Substitutions in a minibinder against a RelE/ParE family toxin

The starting design is a 67-residue helical minibinder that lies with its second and third helices against a mostly helical face of its target, a bacterial RelE/ParE family toxin from a type II toxin-antitoxin system. Every structure and binding effect described here is computed, not measured.

Target: MKLVIVPPALAELQDAADHYALQGGIKLGADFVAEFERVANLLLTIPQLGSPAHGARRYFMSKFPYCVIYQVIPDEVRILAVAHQRRRPGYWRGRNTKI

Starting design: NLSPAQKQGLRASFEKAYKKHGPDLRANIPAFREYLKKVPVKDGLGYMKLFFKFLLEKEAERKAAAQ

Computed backbone of the complex, before any changes:
């Protein structure tokens, strides 16, 4: 099972980590990245763990007000978004790359 | 995931940028963000992990030097 982060999702991950580092210190930014990785590894182990959401699946991060939007395809968990909970649900539609 | 050679090369780049921007670790975040745009997407998580590990190491070094 492989992890793939699409470009807009990587940008969102970077933006969130930078935000926390600039506002709450280097460790808080590092904590965001570590929590994302923990969630990504959990989803690689149990891909059906998240809930259906707008043609994808959604899993809420326990330590931050973000969720991970992903799809499961053969041998791959594809991260479509790293979304703040206040973002409009489903804004990530169209990020599913044709396979 | 980054290979050992990729990690070493990125760490060397981080050291060069750190010397240029000085010890203000928060000031280094925007500069390294621009650098991330050049890293392949498949390696982006590994880059971010290595970057923040580097920053934490520098923060610890600064705290130790200030004692």
């Amino acid at each position: 099972m492989k992890l793939v982060i699409v470009p807009p999702a990587l940008a969102e991950l970077q933006d969130a980590a930078d935000h926390y580092a600039l506002q709450g210190g280097i460790k808080l930014g590092a904590d965001f990245v570590a929590e994302f990785e923990r969630v990504a590894n959990l989803l690689l182990t149990i891909p059906q763990l998240g809930s259906p959401a707008h043609g994808a699946r959604r899993y809420f991060m326990s330590k931050f007000p973000y969720c991970v939007i992903y799809q499961v395809i053969p041998d791959e968990v594809r991260i479509l978004a790293v979304a703040h909970q206040r973002r409009r649900p489903g804004y990530w539609r169209g990020r599913n790359t044709k396979i | 995931n980054l290979s050992p050679a990729q990690k070493q090369g990125l760490r060397a780049s981080f050291e060069k940028a750190y010397k240029k921007h000085g010890p203000d670790l928060r000031a280094n975040i925007p500069a390294f963000r621009e650098y991330l745009k050049k890293v392949p997407v498949k390696d982006g998580l590994g880059y971010m992990k290595l970057f923040f590990k580097f920053l934490l190491e520098k923060e610890a070094e600064r705290k130790a030097a200030a004692q």

From the second helix, binder Leu25, Arg26 and Ile29 cover a target patch around Leu22, while binder Arg33 forms salt bridges with target Asp15 and Asp18. From the third, binder Leu45, Met48, Phe52, Leu55 and Leu56 cover a largely nonpolar stretch, and binder Lys49 pairs with target Glu37. Each candidate makes one substitution in the binder and is compared with the baseline, the best design so far.

Is weaker binding predicted with tyrosine in place of Phe52, in the third helix?

Result: No, comparable binding is predicted. Both rings rest against target Ala17, Ala21, Gly29, Ala30 and Val33. The new hydroxyl adds hydrogen bonds to target Asp18 and nearby backbone, which may only repay the cost of removing it from water. Phe52 stays.

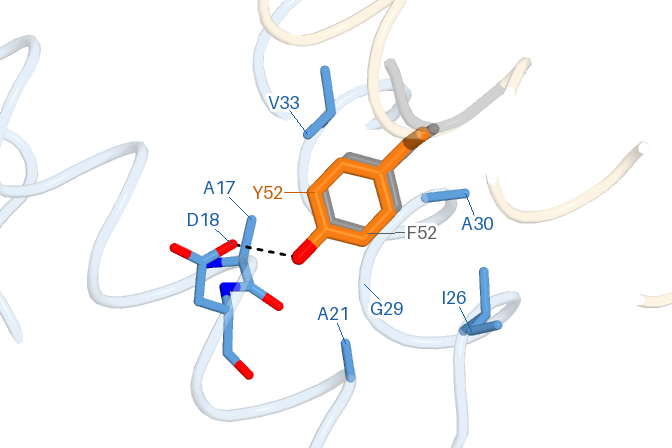
Tyrosine in place of Phe52 near target Ala17, Asp18 and Val33, with the old side chain gray, the new one orange and target residues blue. In every panel, a dashed line is a polar contact in that particular model; the text follows the consensus of the predictions, so the two can differ.

Is predicted binding impaired by phenylalanine in place of Leu55, in the third helix?

Result: Yes, severely. Either side chain touches target Ile26. Binder Phe52 now reaches Ile26 too, while binder Ile29 loses target Ala21. The rigid ring may disturb the local fit, though these small shifts hardly explain so large a loss. Leu55 stays.

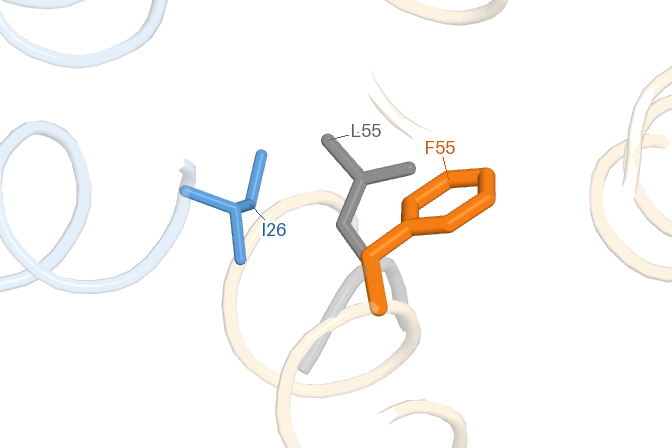
Phenylalanine in place of Leu55, beside target Ile26.

Does alanine in place of Pro30, in the second helix, weaken or strengthen the modelled association?

Result: It strengthens it. Neither residue holds a steady contact with the target, but binder Leu25 gains target Ala21 and Leu22, while binder Ile29 gives up Ala21. Alanine suits a helix better than proline and may let this segment settle more snugly. The baseline now carries Ala30.

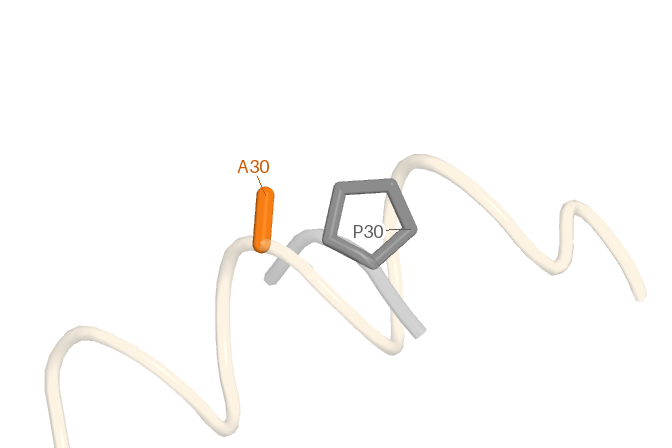
Alanine in place of Pro30, with no target residue close enough to draw.

Would lysine in place of Arg33, in the second helix, be expected to raise or lower binding?

Result: Neither, most likely. Lysine keeps arginine's contact with target Gln14 and its salt bridge to Asp15, but drops the bridge to Asp18. A long, positive side chain seems sufficient beside this acidic patch. Arg33 stays.

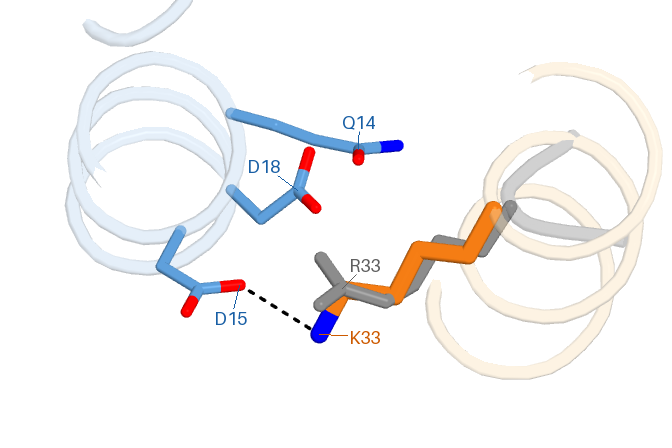
Lysine in place of Arg33, with target Gln14, Asp15 and Asp18.

How should the predicted effect of arginine in place of Phe52 be classed: binding increased, decreased or unchanged?

Result: Essentially unchanged. Arginine still touches target Ala17 and Ala30, loses Ala21, Gly29 and Val33, and forms a salt bridge with Asp18. The charge pairing may offset the lost nonpolar contact. The baseline stands.

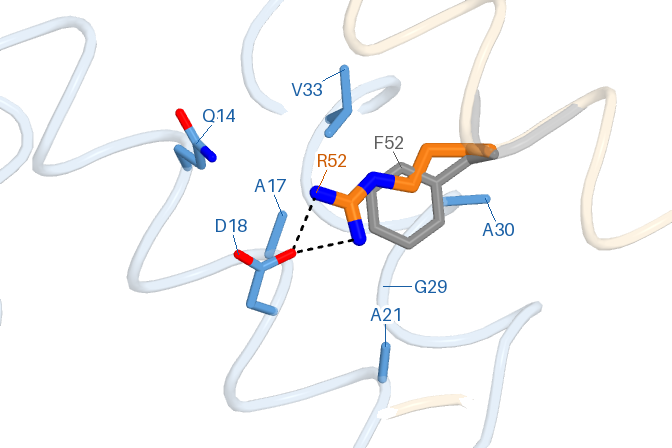
Arginine in place of Phe52, near target Ala17, Asp18 and Ala30.

Is the candidate with asparagine in place of Leu36, in the second helix, predicted to retain less affinity?

Result: No, it retains about the same. Leucine leans on target Gln14, whereas asparagine hydrogen-bonds to it. Glutamine offers both methylene groups and an amide, so either kind of partner seems acceptable. Leu36 stays.

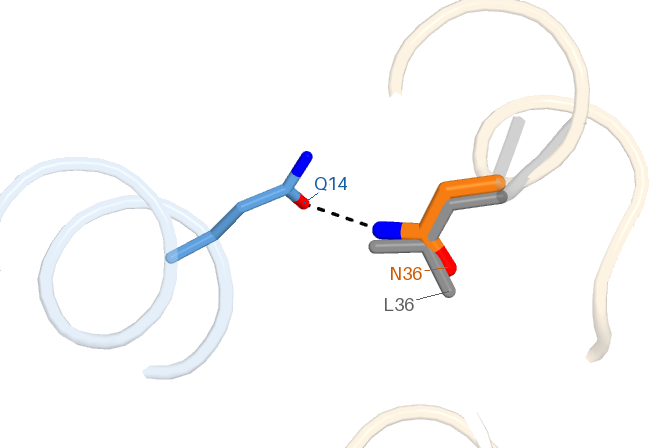
Asparagine in place of Leu36, beside target Gln14.

Would weaker binding be expected with asparagine in place of Arg33?

Result: Yes, much weaker binding is expected. Asparagine makes no lasting contact, forfeiting target Gln14 and the salt bridges to Asp15 and Asp18. The pose shifts: binder Leu25 leaves target Ala21, Leu22 and Ile26, while binder Leu10 meets the target's own Leu10 and binder Phe14 meets target Gln14 and Asp18. Since lysine is tolerated, position 33 probably needs reach, positive charge or both. Arg33 stays.

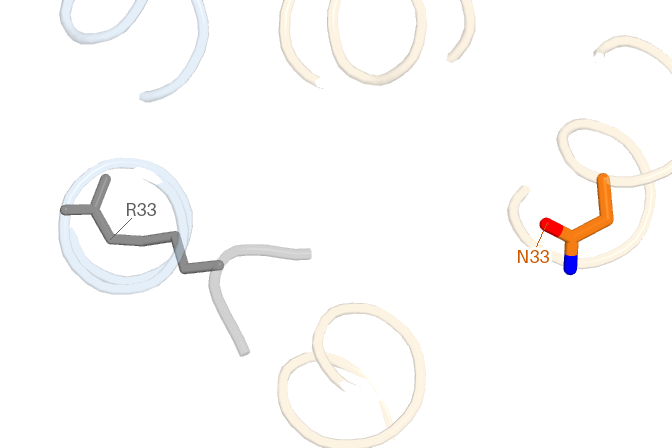
Asparagine in place of Arg33, with the old binder laid onto the new pose and no target residue close enough to draw.

Is computed binding impaired by tryptophan in place of Met48, in the third helix?

Result: Yes, greatly. In the baseline, methionine touches target Leu10, Leu13, Gln14 and Val33. Tryptophan keeps Gln14 and Val33 but trades the leucines for Asp18. The broad ring apparently cannot follow the slender, flexible methionine into that hydrophobic recess. Met48 stays.

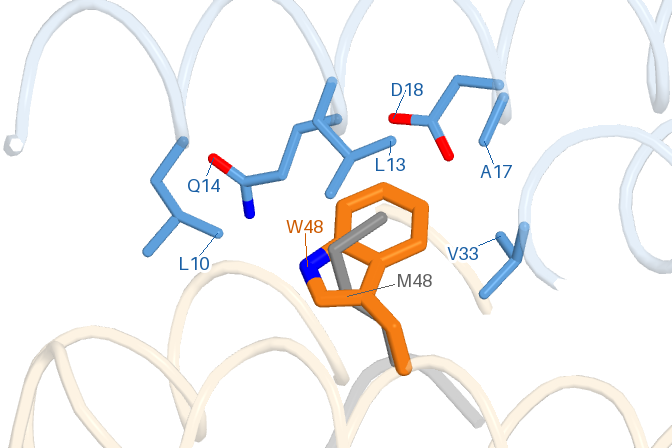
Tryptophan in place of Met48, near target Leu10, Leu13, Gln14, Asp18 and Val33.

Does lysine in place of Ile29, in the second helix, weaken or strengthen the predicted association?

Result: It weakens it sharply. Both residues touch target Asp18 and Leu22, and lysine even adds a salt bridge to Asp18. The contacts alone do not account for the loss; perhaps confining a charge beside Leu22 costs more than the bridge returns. Ile29 stays.

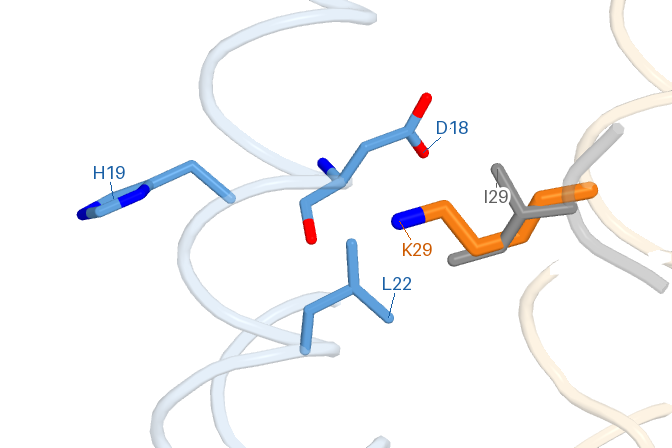
Lysine in place of Ile29, with target Asp18, His19 and Leu22.

Would proline in place of Lys37, in the second helix, be expected to raise or lower binding?

Result: Lower it, most likely by a wide margin. Neither residue engages the target steadily, yet the pose changes. Binder Leu25 and Arg26 lose target Leu22, Leu25 also loses target Ala21, and binder Ala17 and Tyr18 move against target Asp18. Proline lacks the backbone hydrogen-bond donor a helix needs, so it probably distorts this one. Lys37 stays.

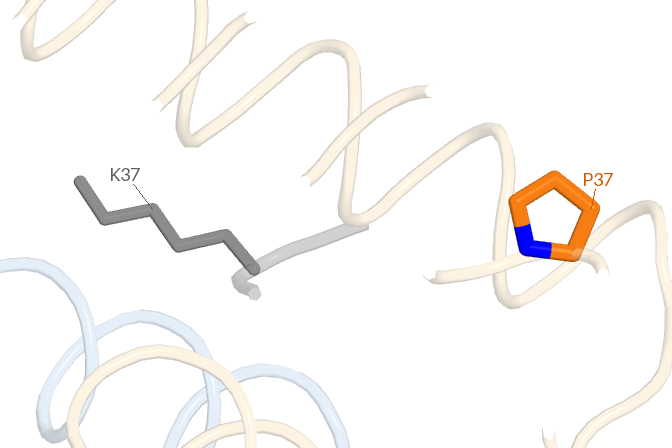
Proline in place of Lys37, with the old binder laid onto the new pose and no target residue close enough to draw.

With leucine in place of Phe52, is modelled binding increased, decreased or unchanged?

Result: About unchanged. The smaller leucine keeps target Ala30 and Val33 but no longer reaches Ala17, Ala21 or Gly29. As with arginine, the ring proves dispensable, suggesting that this surface of small residues accepts several shapes. The baseline stands.

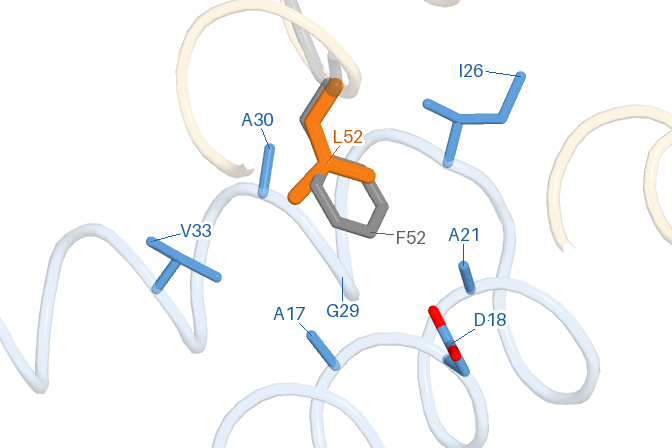
Leucine in place of Phe52, near target Ala30 and Val33.

Does the candidate with methionine in place of Phe54, in the third helix, retain less predicted affinity?

Result: No, it holds more. Neither side chain stays in touch with the target, so contacts do not explain the gain. Flexible methionine might fit better within the binder itself. Met54 joins Ala30 in the baseline.

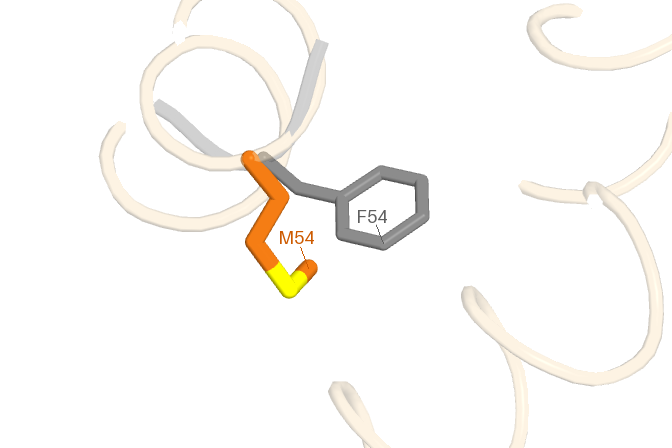
Methionine in place of Phe54, with no target residue close enough to draw.

Is weaker binding predicted with lysine in place of Arg26, in the second helix?

Result: No, similar binding is predicted. Both lie against target Leu22, presumably through their hydrocarbon stems, which would make the exact charged tip unimportant. Arg26 stays.

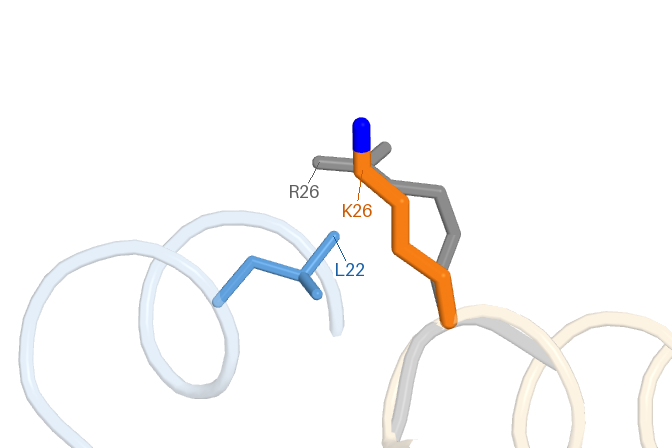
Lysine in place of Arg26, beside target Leu22.

Is predicted binding impaired by lysine in place of Glu59, in the third helix?

Result: No, it is preserved. Both touch target Ile26 and neither forms a salt bridge with the target, which may be why reversing the charge matters so little. Glu59 stays.

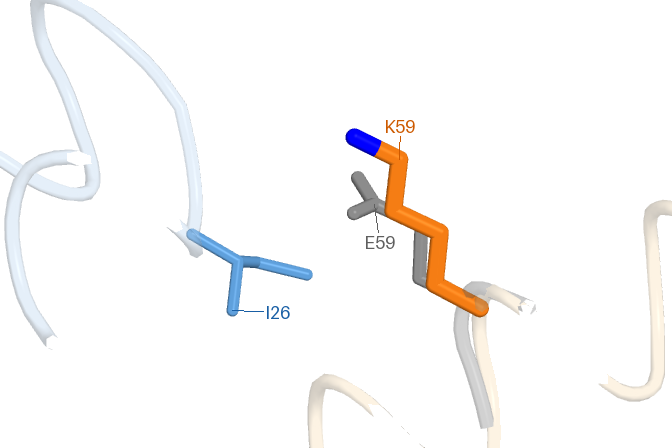
Lysine in place of Glu59, beside target Ile26.

Does isoleucine in place of Leu36 weaken or strengthen the computed association?

Result: It does neither. Leucine rests on target Gln14, while isoleucine only grazes it. Together with the asparagine candidate, this suggests that the contact contributes little. Leu36 stays.

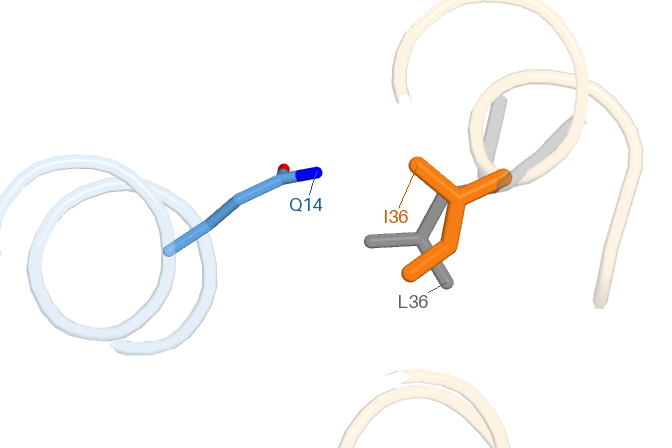
Isoleucine in place of Leu36, near target Gln14.

Now that the baseline carries Ala30 and Met54, would tyrosine in place of Phe52 be expected to raise or lower binding?

Result: Neither, most likely. Tyrosine again keeps the ring's contacts and adds hydrogen bonds to target Asp18 and the backbone of Ala17 and Asp18, again without evident benefit. Phe52 stays.

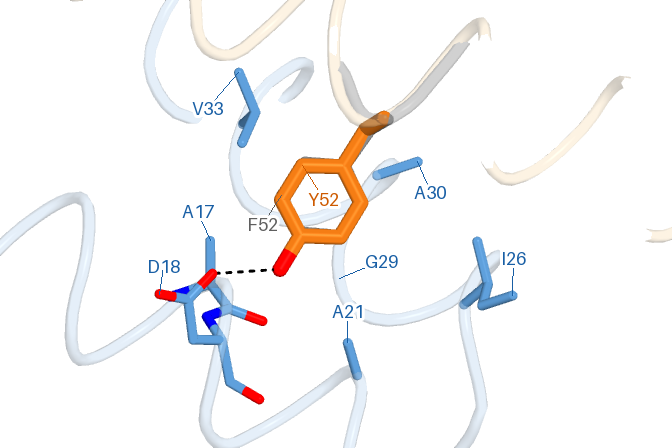
Tyrosine in place of Phe52, near target Ala17, Asp18, Ala21 and Val33.

The best design overall carries alanine in place of Pro30 and methionine in place of Phe54. It is predicted to bind far better than the starting design, with a confidently modelled interface.

Final design: NLSPAQKQGLRASFEKAYKKHGPDLRANIAAFREYLKKVPVKDGLGYMKLFFKMLLEKEAERKAAAQ

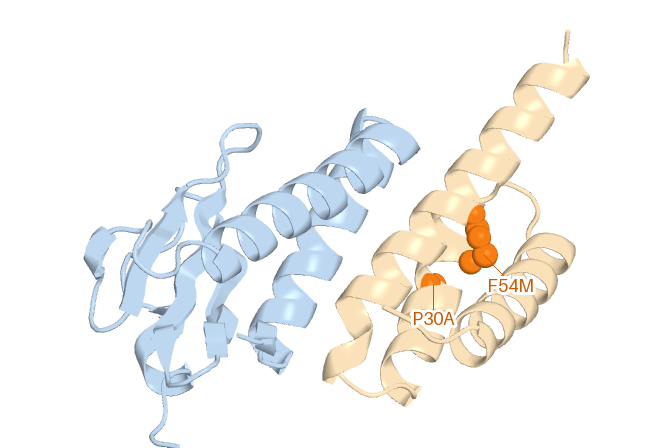
The whole final complex, with the target pale blue, the binder pale orange and the changed side chains, Ala30 and Met54, as orange spheres.

Against this target, the predictions favor a long, positive side chain at binder position 33, facing target Asp15 and Asp18, and nonaromatic hydrophobic ones at three other binder positions: Ile29 against target Leu22, Met48 against Leu10 and Leu13, and Leu55 against Ile26. Binder Leu25, Leu45, Lys49 and Leu56 also line the interface but remain untested. Binder positions 26, 36, 52 and 59 tolerate every replacement tried, and added hydrogen bonds or salt bridges bring no predicted gain. Both improvements lie away from direct contact, at Ala30 and Met54, so the supporting structure deserves attention too. The predictions argue against proline at binder positions 30 and 37, bulky rings at 48 and 55, lysine at 29, and a short, neutral residue at 33.